Mutating a minibinder against a HicB family protein

The target is a HicB family protein from Bacteroidota: MGHLHYKGYIGSVEYSEEDNSLYGETLGMKRNAITYEGTSISELEADFQEGVDCYLEYCETSGIEPEKAFGDSLSVVIPADIHRKVVLLAERKGVSVDVFVRESLAKRVTAEL

The starting minibinder: MIRITVYHRGRVIAIMIFKKARDSKEFMQIVRQIQRTLKRVARDNGFTEAEYKDFFRQAIEQLRAQN

A model of the two together, with the target as the first chain:
């Protein structure tokens, strides 16, 4: 109920009090964005699916591989002191910073979801 | 401004005008408007799916070249 799913894409559900309508956009896409709207959940879902189908047709027509939702990379800015501690902890554990961060996030995500 | 002219057998069947997209959200909204317009034109005039696909290709090529 909190999100829409279609052909591997995930979309938000938002309410606009000003317009008394629902709207949203795709999550986890960096280069592209699909937006949609409707006055009911049924209309919103239909518009989302139409938007995804249109994006896929555009990609096919243009010879472009569709961008997948939630790619394998994430960029963040962290305080220098935290950055330093992450490096030291990764060294102590004998893993790369990349591996340390992935394992740490996976553990937190598993604990919370 | 973006001006898209779509042809069938040498005749103009659609003309579409848009402001240039500032970001990917606006770009995809233009693509959606193109698709909706060409599907409606195809339905109203009895064009085949293959003909519609050609119209869409023409429009997308012009959009990408002008944006």
């Amino acid at each position: 109920m909190g999100h829409l799913h279609y052909k591997g894409y995930i979309g938000s559900v938002e309410y606009s009090e000003e317009d008394n309508s629902l709207y949203g956009e795709t999550l986890g896409m960096k280069r592209n964005a699909i937006t949609y709207e409707g006055t009911s959940i049924s209309e919103l879902e239909a518009d989302f699916q139409e938007g995804v189908d249109c994006y896929l047709e555009y990609c096919e027509t243009s010879g472009i591989e569709p961008e997948k939702a939630f790619g394998d990379s994430l960029s963040v800015v962290i305080p220098a002191d935290i950055h330093r501690k992450v490096v030291l902890l990764a060294e102590r554990k004998g893993v790369s910073v990349d591996v340390f961060v992935r394992e740490s996030l996976a553990k937190r995500v598993t604990a919370e979801l | 401004m973006i001006r898209i002219t779509v042809y069938h057998r040498g005749r103009v069947i659609a003309i579409m005008i848009f402001k240039k997209a500032r970001d990917s959200k606006e770009f995809m909204q233009i693509v959606r408007q193109i698709q909706r317009t060409l599907k409606r034109v195809a339905r109203d005039n009895g064009f085949t799916e293959a003909e519609y696909k050609d119209f869409f290709r023409q429009a997308i090529e012009q959009l990408r070249a002008q944006n």

Every structure and binding change described here is a computational prediction, not an experimental observation.

1. Problem: What do S24V and V31L, both in helix 1, do to the starting binder, our first parent? Solution: They give a predicted loss. Val24 settles against target Asn32, which serine only grazes, but Leu31 keeps just target Tyr58 and gives up Cys54. Binder Arg64 also loses target Ser62. The added bulk may fit poorly, though neither mutation is tested alone. The parent stays.

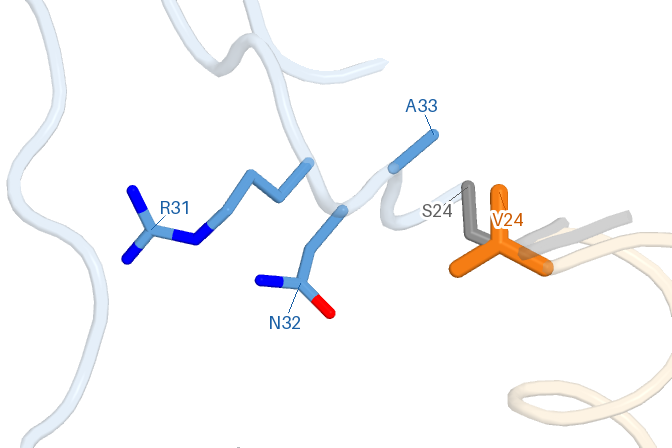
S24V near target Arg31, Asn32 and Ala33, with the old side chain gray, the new one orange and target residues blue. The close-ups each come from a single predicted structure, whose polar contacts are dashed; the text follows the consensus of the predictions, so the two can differ.

2. Problem: How does T5I in strand 1 fare with M28Y in helix 1? Solution: Predicted binding is about unchanged, and neither is kept. Position 5 has no lasting target contact. Met28 rests on target Cys54 and Tyr55, whereas Tyr28 lies against Asn32, Tyr55 and Tyr58 and hydrogen-bonds to Asn32. Binder Ser24 adds a bond to the target's Ala33 backbone, yet these new contacts bring no net benefit.

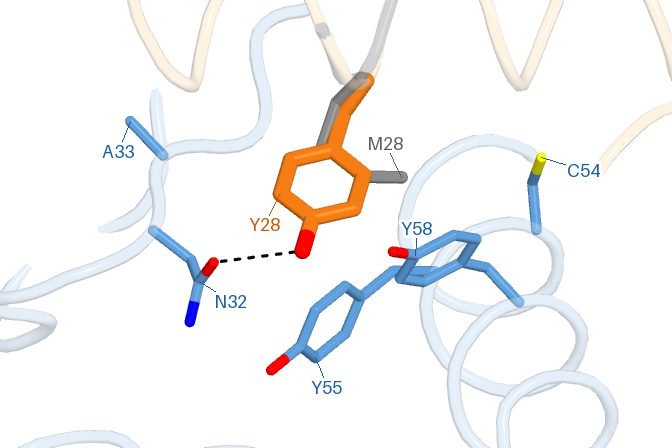
M28Y among target Asn32, Cys54, Tyr55 and Tyr58.

3. Problem: What if M28Y comes with I13V in strand 2? Solution: The candidate is about as likely to bind as the parent, by the model, and is set aside. Position 13 lies outside the interface. Binder Tyr28 and Ser24 make the same new contacts as before, while Ile60 slips off target Thr61.

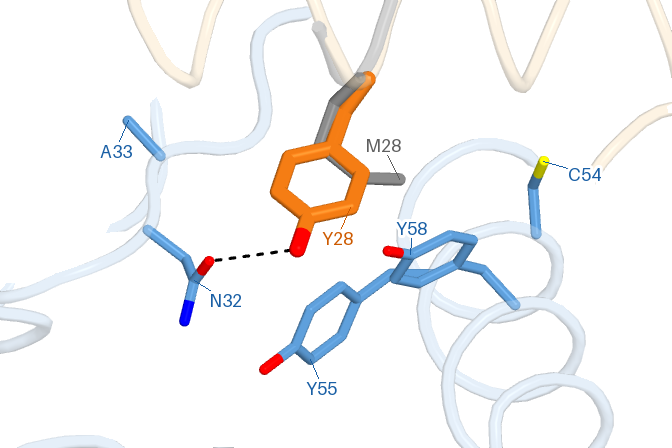
M28Y with target Asn32, Ala33, Cys54, Tyr55 and Tyr58.

4. Problem: What follows from Q29R and Q35R in helix 1? Solution: A large predicted loss. Arg35 stays on target Cys54 and turns a hydrogen bond with Glu57 into a salt bridge. But where Gln29 bonds to both the backbone and side chain of target Thr35, Arg29 hardly reaches that residue. Losing those bonds may outweigh the new charge pair.

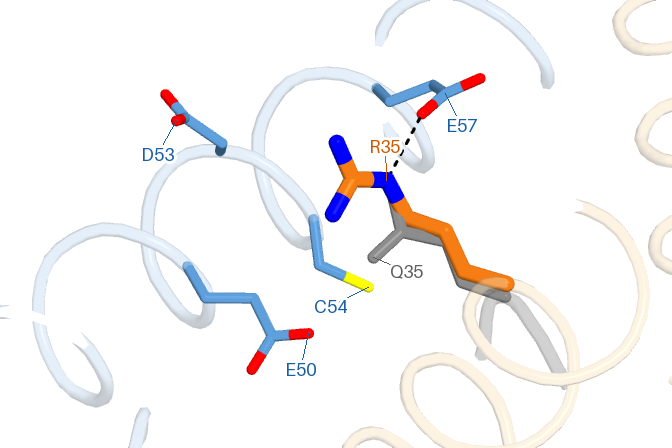
Q35R beside target Glu50, Asp53, Cys54 and Glu57.

5. Problem: How does the binder respond to R32T and R36Q in helix 1? Solution: It is far less likely to bind, by the model. In the parent, both arginines form salt bridges with target Asp47 and Glu50. Arg32 also hydrogen-bonds to the target backbone at Thr35 and Asp47 and lies over Gly51 and Cys54. The candidate cannot be placed reliably, plausibly because neutral side chains leave this acidic patch without partners.

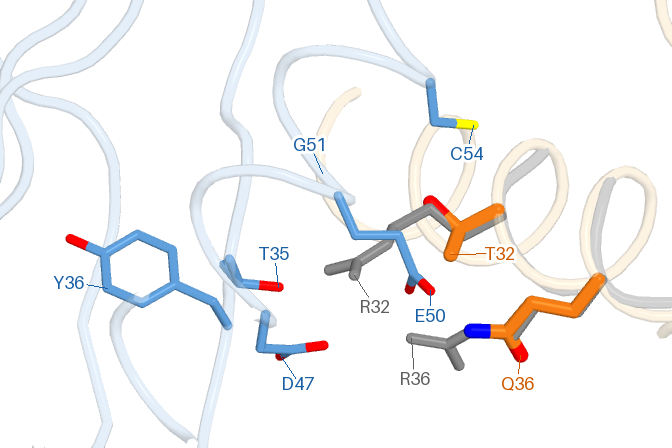
R32T and R36Q laid onto the parent's pose, near target Thr35, Asp47 and Glu50.

6. Problem: And S24E with R32G? Solution: Binding is predicted to be much weaker, and no dependable bound arrangement emerges. Glycine has no side chain to replace Arg32's contacts and tends to loosen helices. Binder Ser24 only skims the target loop from Arg31 to Ala33, so R32G is the likelier cause.

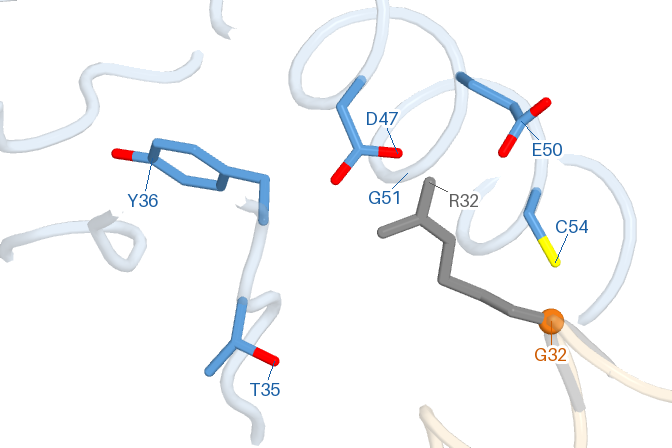
R32G overlaid on the parent's pose, with target Asp47, Glu50, Gly51 and Cys54.

7. Problem: Where does R32D lead when joined by R57Q in helix 2? Solution: To a large predicted loss, with the binder's placement uncertain. Aspartate would put a negative charge opposite target Asp47 and Glu50, probably replacing attraction with repulsion. Binder Arg57 rests on target Thr61 in the parent, and its share cannot be separated.

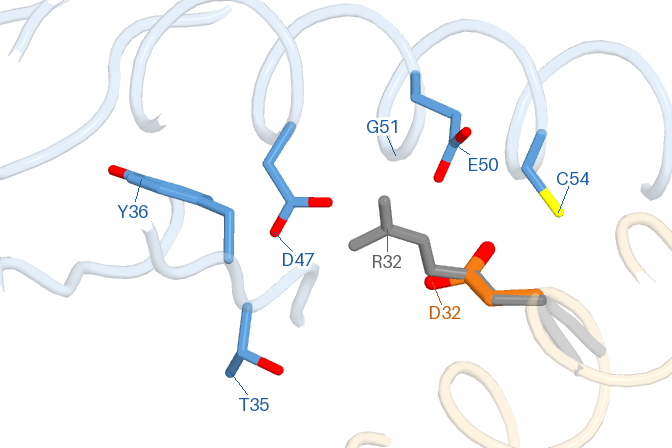
R32D on the parent's pose, near target Thr35, Asp47 and Glu50.

8. Problem: What comes of Q29E, R32F and I60L together? Solution: By the model, this candidate is much less likely to bind. It finds no convincing position, so its contacts are unknown. Phenylalanine offers bulk but none of Arg32's polar bonds, and Glu29 adds negative charge near an acidic surface. I60L alters a helix 2 contact with target Tyr58 and Thr61, so all three may contribute.

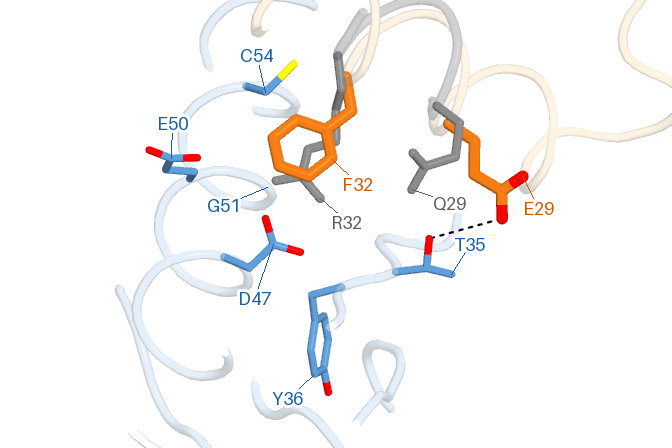
R32F and Q29E with target Thr35, Tyr36, Asp47 and Glu50.

9. Problem: What happens when M28Y accompanies E51D in helix 2 and N67Q at the chain's end? Solution: There is a predicted gain, and this candidate becomes the parent. Tyr28 again trades target Cys54 for Asn32 and Tyr58, and binder Ser24 bonds to the target's Ala33 backbone. Positions 51 and 67 make no stable target contact. Since M28Y is neutral in two other combinations, the contacts do not explain the difference.

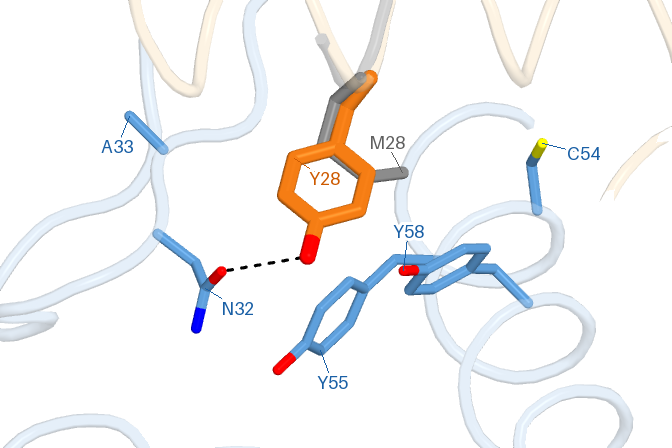
M28Y beside target Asn32, Ala33, Tyr55 and Tyr58.

10. Problem: What is the effect of K19E and R22K in a binder loop? Solution: The candidate is predicted to bind more tightly, and both mutations carry forward. Neither position holds a target contact before or after. An effect on overall charge or loop shape is conceivable, but the interface offers no explanation.

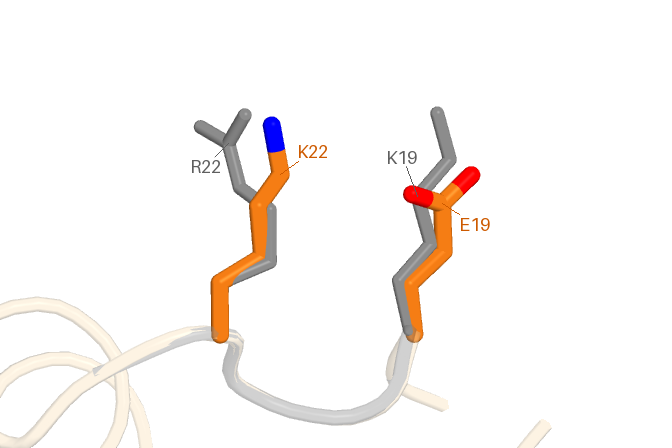
K19E and R22K, with no target residue close enough to draw.

11. Problem: How do S24L and R32K compare with this new parent? Solution: They bring a large predicted loss. Lys32 keeps the salt bridge to target Asp47 and the backbone bond to Thr35, but loses the Glu50 bridge, the Asp47 backbone bond and contact with Gly51 and Cys54. Lysine's single amine probably cannot span as many partners as arginine's broad guanidinium. Leu24 also forfeits the bond to target Ala33, and binder Arg36 leaning on target Glu50 does not compensate.

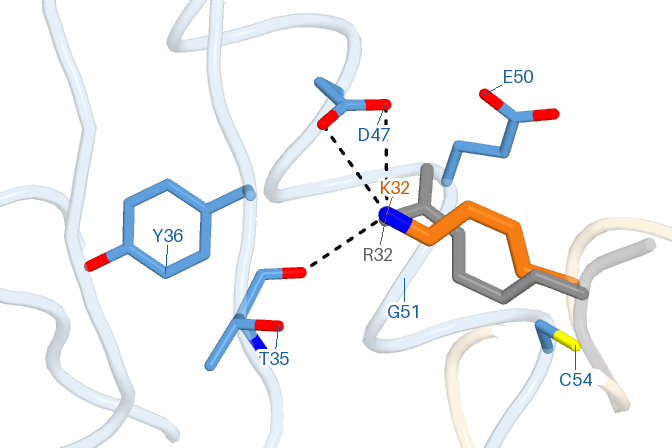
R32K among target Thr35, Asp47, Glu50, Gly51 and Cys54.

12. Problem: What about F27M with R32D, both in helix 1? Solution: The model finds binding far less likely and gives no trustworthy complex. Asp32 again would face the target's acidic patch. Replacing Phe27 removes an aromatic neighbour of target Tyr58, at a cost that cannot be judged separately.

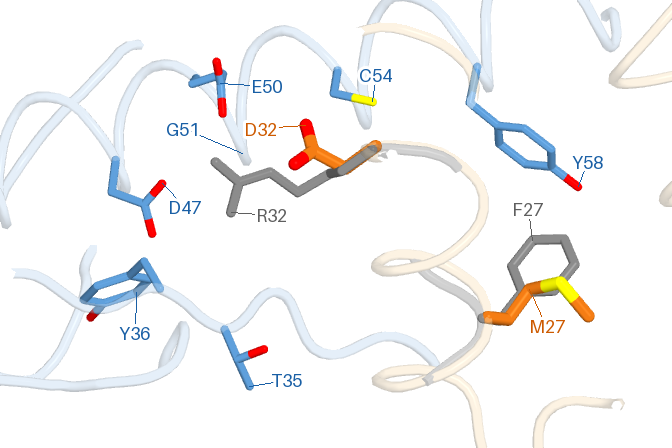
R32D and F27M laid onto the parent's pose, with target Asp47, Glu50 and Tyr58.

13. Problem: What do I17R in strand 2 and Q35K in helix 1 produce? Solution: A predicted gain, making this the parent. Lys35 keeps glutamine's contact with target Cys54, lies along Glu57 and replaces the hydrogen bond to it with a salt bridge. That pairing is a plausible cause, although Arg17, outside the interface, may also help.

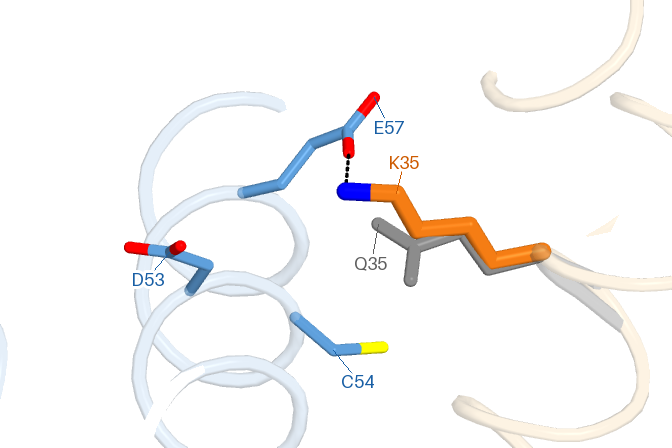
Q35K beside target Asp53, Cys54 and Glu57.

14. Problem: How does R36K fare alongside F56N in helix 2? Solution: Much weaker binding is predicted, with no reliable placement. The parent's Phe56 covers target Glu57, Tyr58 and Thr61, a surface that small, polar asparagine probably cannot fill. Lys36 keeps its charge but may not bridge both target Asp47 and Glu50 as arginine does.

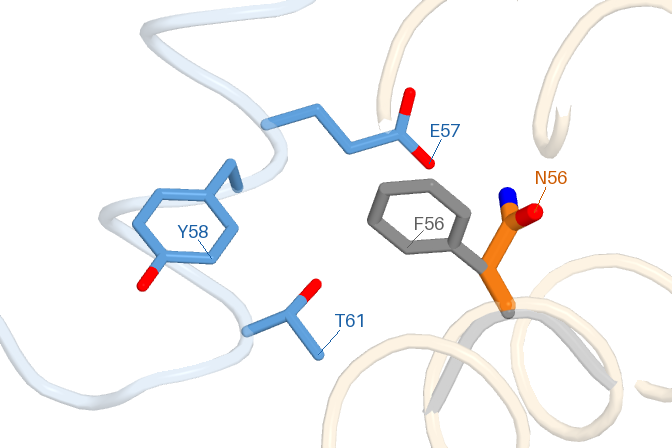
F56N overlaid on the parent's pose, near target Glu57, Tyr58 and Thr61.

15. Problem: What results from S24A, K25E and K35E along helix 1? Solution: A large predicted loss, and the bound geometry is unresolved. In the parent, binder Lys25 pairs with target Glu25, and binder Lys35 with target Glu57. Reversing both charges likely makes those pairs repel. Ala24 also lacks the hydroxyl that serine can offer to target Ala33.

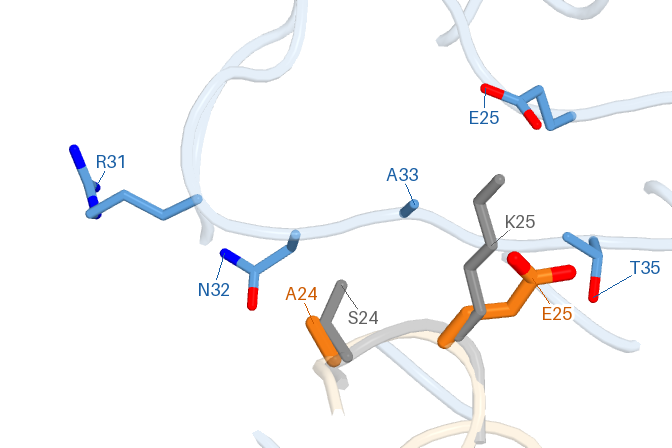
K25E and S24A on the parent's pose, with target Glu25, Asn32, Ala33 and Thr35.

16. Problem: Where do F27E, R36Q and F56L leave the binder? Solution: Far less likely to bind, by the model, which cannot settle on a complex. Both phenylalanines that meet target Tyr58 are gone, as is Arg36's charge opposite target Asp47 and Glu50. Packing and charge pairing presumably suffer together.

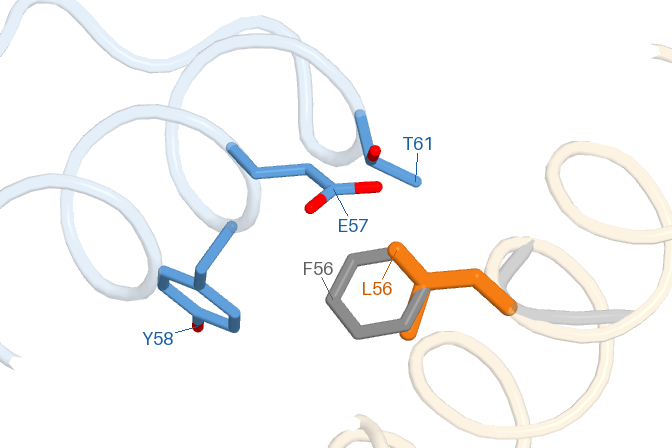
F56L laid onto the parent's pose, beside target Glu57, Tyr58 and Thr61.

17. Problem: What do Y28F and R57L change? Solution: The candidate is predicted to bind more weakly. Phe28 retains the ring contacts with target Asn32, Tyr55 and Tyr58 but loses the hydrogen bond to Asn32. Leu57 touches target Thr61 just as arginine does. The missing hydroxyl is a reasonable suspect, though the lost positive charge could also matter.

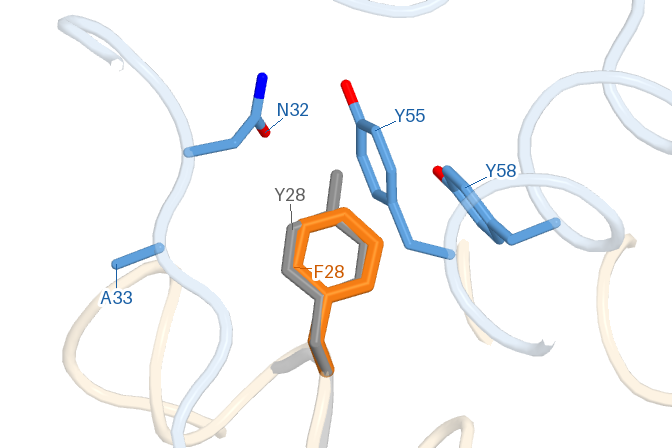
Y28F among target Asn32, Ala33, Tyr55 and Tyr58.

18. Problem: What if R32K is paired with R64I in helix 2? Solution: The predicted loss is large. Lys32 reaches target Cys54 this time but still lacks the Glu50 salt bridge, the Asp47 backbone bond and the Gly51 contact. Ile64 stays against target Tyr58 but cannot make Arg64's hydrogen bonds to Tyr58 and Ser62. Both losses probably count, despite binder Arg36 again leaning on target Glu50.

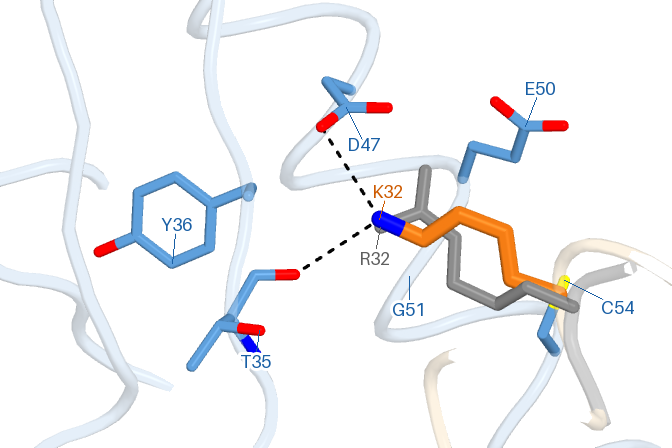
R32K near target Thr35, Asp47, Glu50 and Cys54.

19. Problem: How does the present parent take Q29R and K35R? Solution: Predicted binding is about level, so the parent stays. Arg35 keeps target Cys54 and the Glu57 salt bridge, though it no longer lies along Glu57. Arg29 loses the backbone bond to target Thr35 but holds the side-chain one. That surviving bond may explain why the same two arginines cost so much more in candidate 4, although the parents also differ.

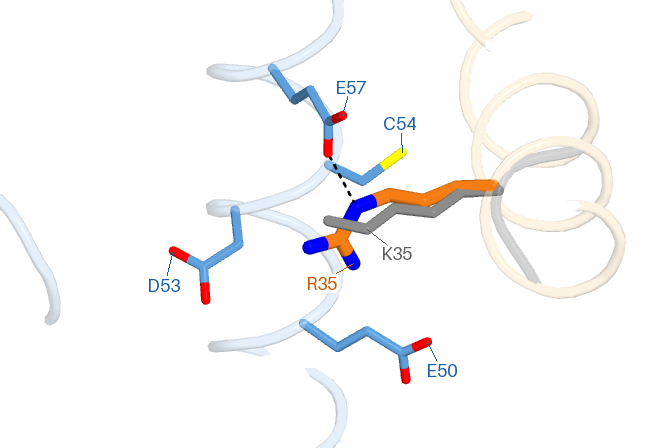
K35R beside target Glu50, Asp53, Cys54 and Glu57.

The best design is candidate 13, which carries I17R, K19E, R22K, M28Y, Q35K, E51D and N67Q. It is predicted to bind far more tightly than the start, with a confidently modelled interface: MIRITVYHRGRVIAIMRFEKAKDSKEFYQIVRQIKRTLKRVARDNGFTEADYKDFFRQAIEQLRAQQ

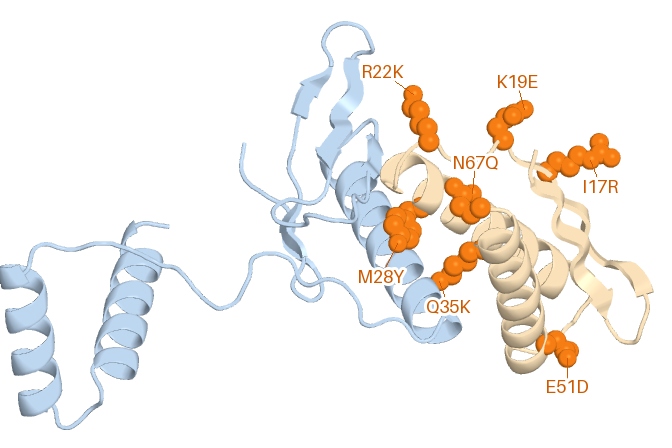
The final complex, with the target pale blue, the binder pale orange and side chains that differ from the start as orange spheres.

What, then, does this target want? The predictions favor positive side chains facing its acids. Foremost is binder Arg32, which joins Arg36 at target Asp47 and Glu50 and also grips the target backbone. Every candidate replacing it, even with lysine, shows a large predicted loss, though each carries other mutations too. Lysines at binder positions 25 and 35 suit target Glu25 and Glu57, respectively.

Around target Tyr58, the predictions favor a nonpolar surface of binder Phe27, Val31, Phe56 and Ile60. Hydrogen bonds complete the interface: binder Ser24 to target Ala33, Tyr28 to target Asn32, Gln29 to target Thr35, and Arg64 to target Tyr58 and Ser62.

The predictions argue against neutralizing or reversing the paired charges, shrinking the aromatic side chains, or exchanging hydrogen-bonding groups for purely nonpolar ones. Extra contacts do not guarantee a predicted gain, and positions outside the interface can still supply one.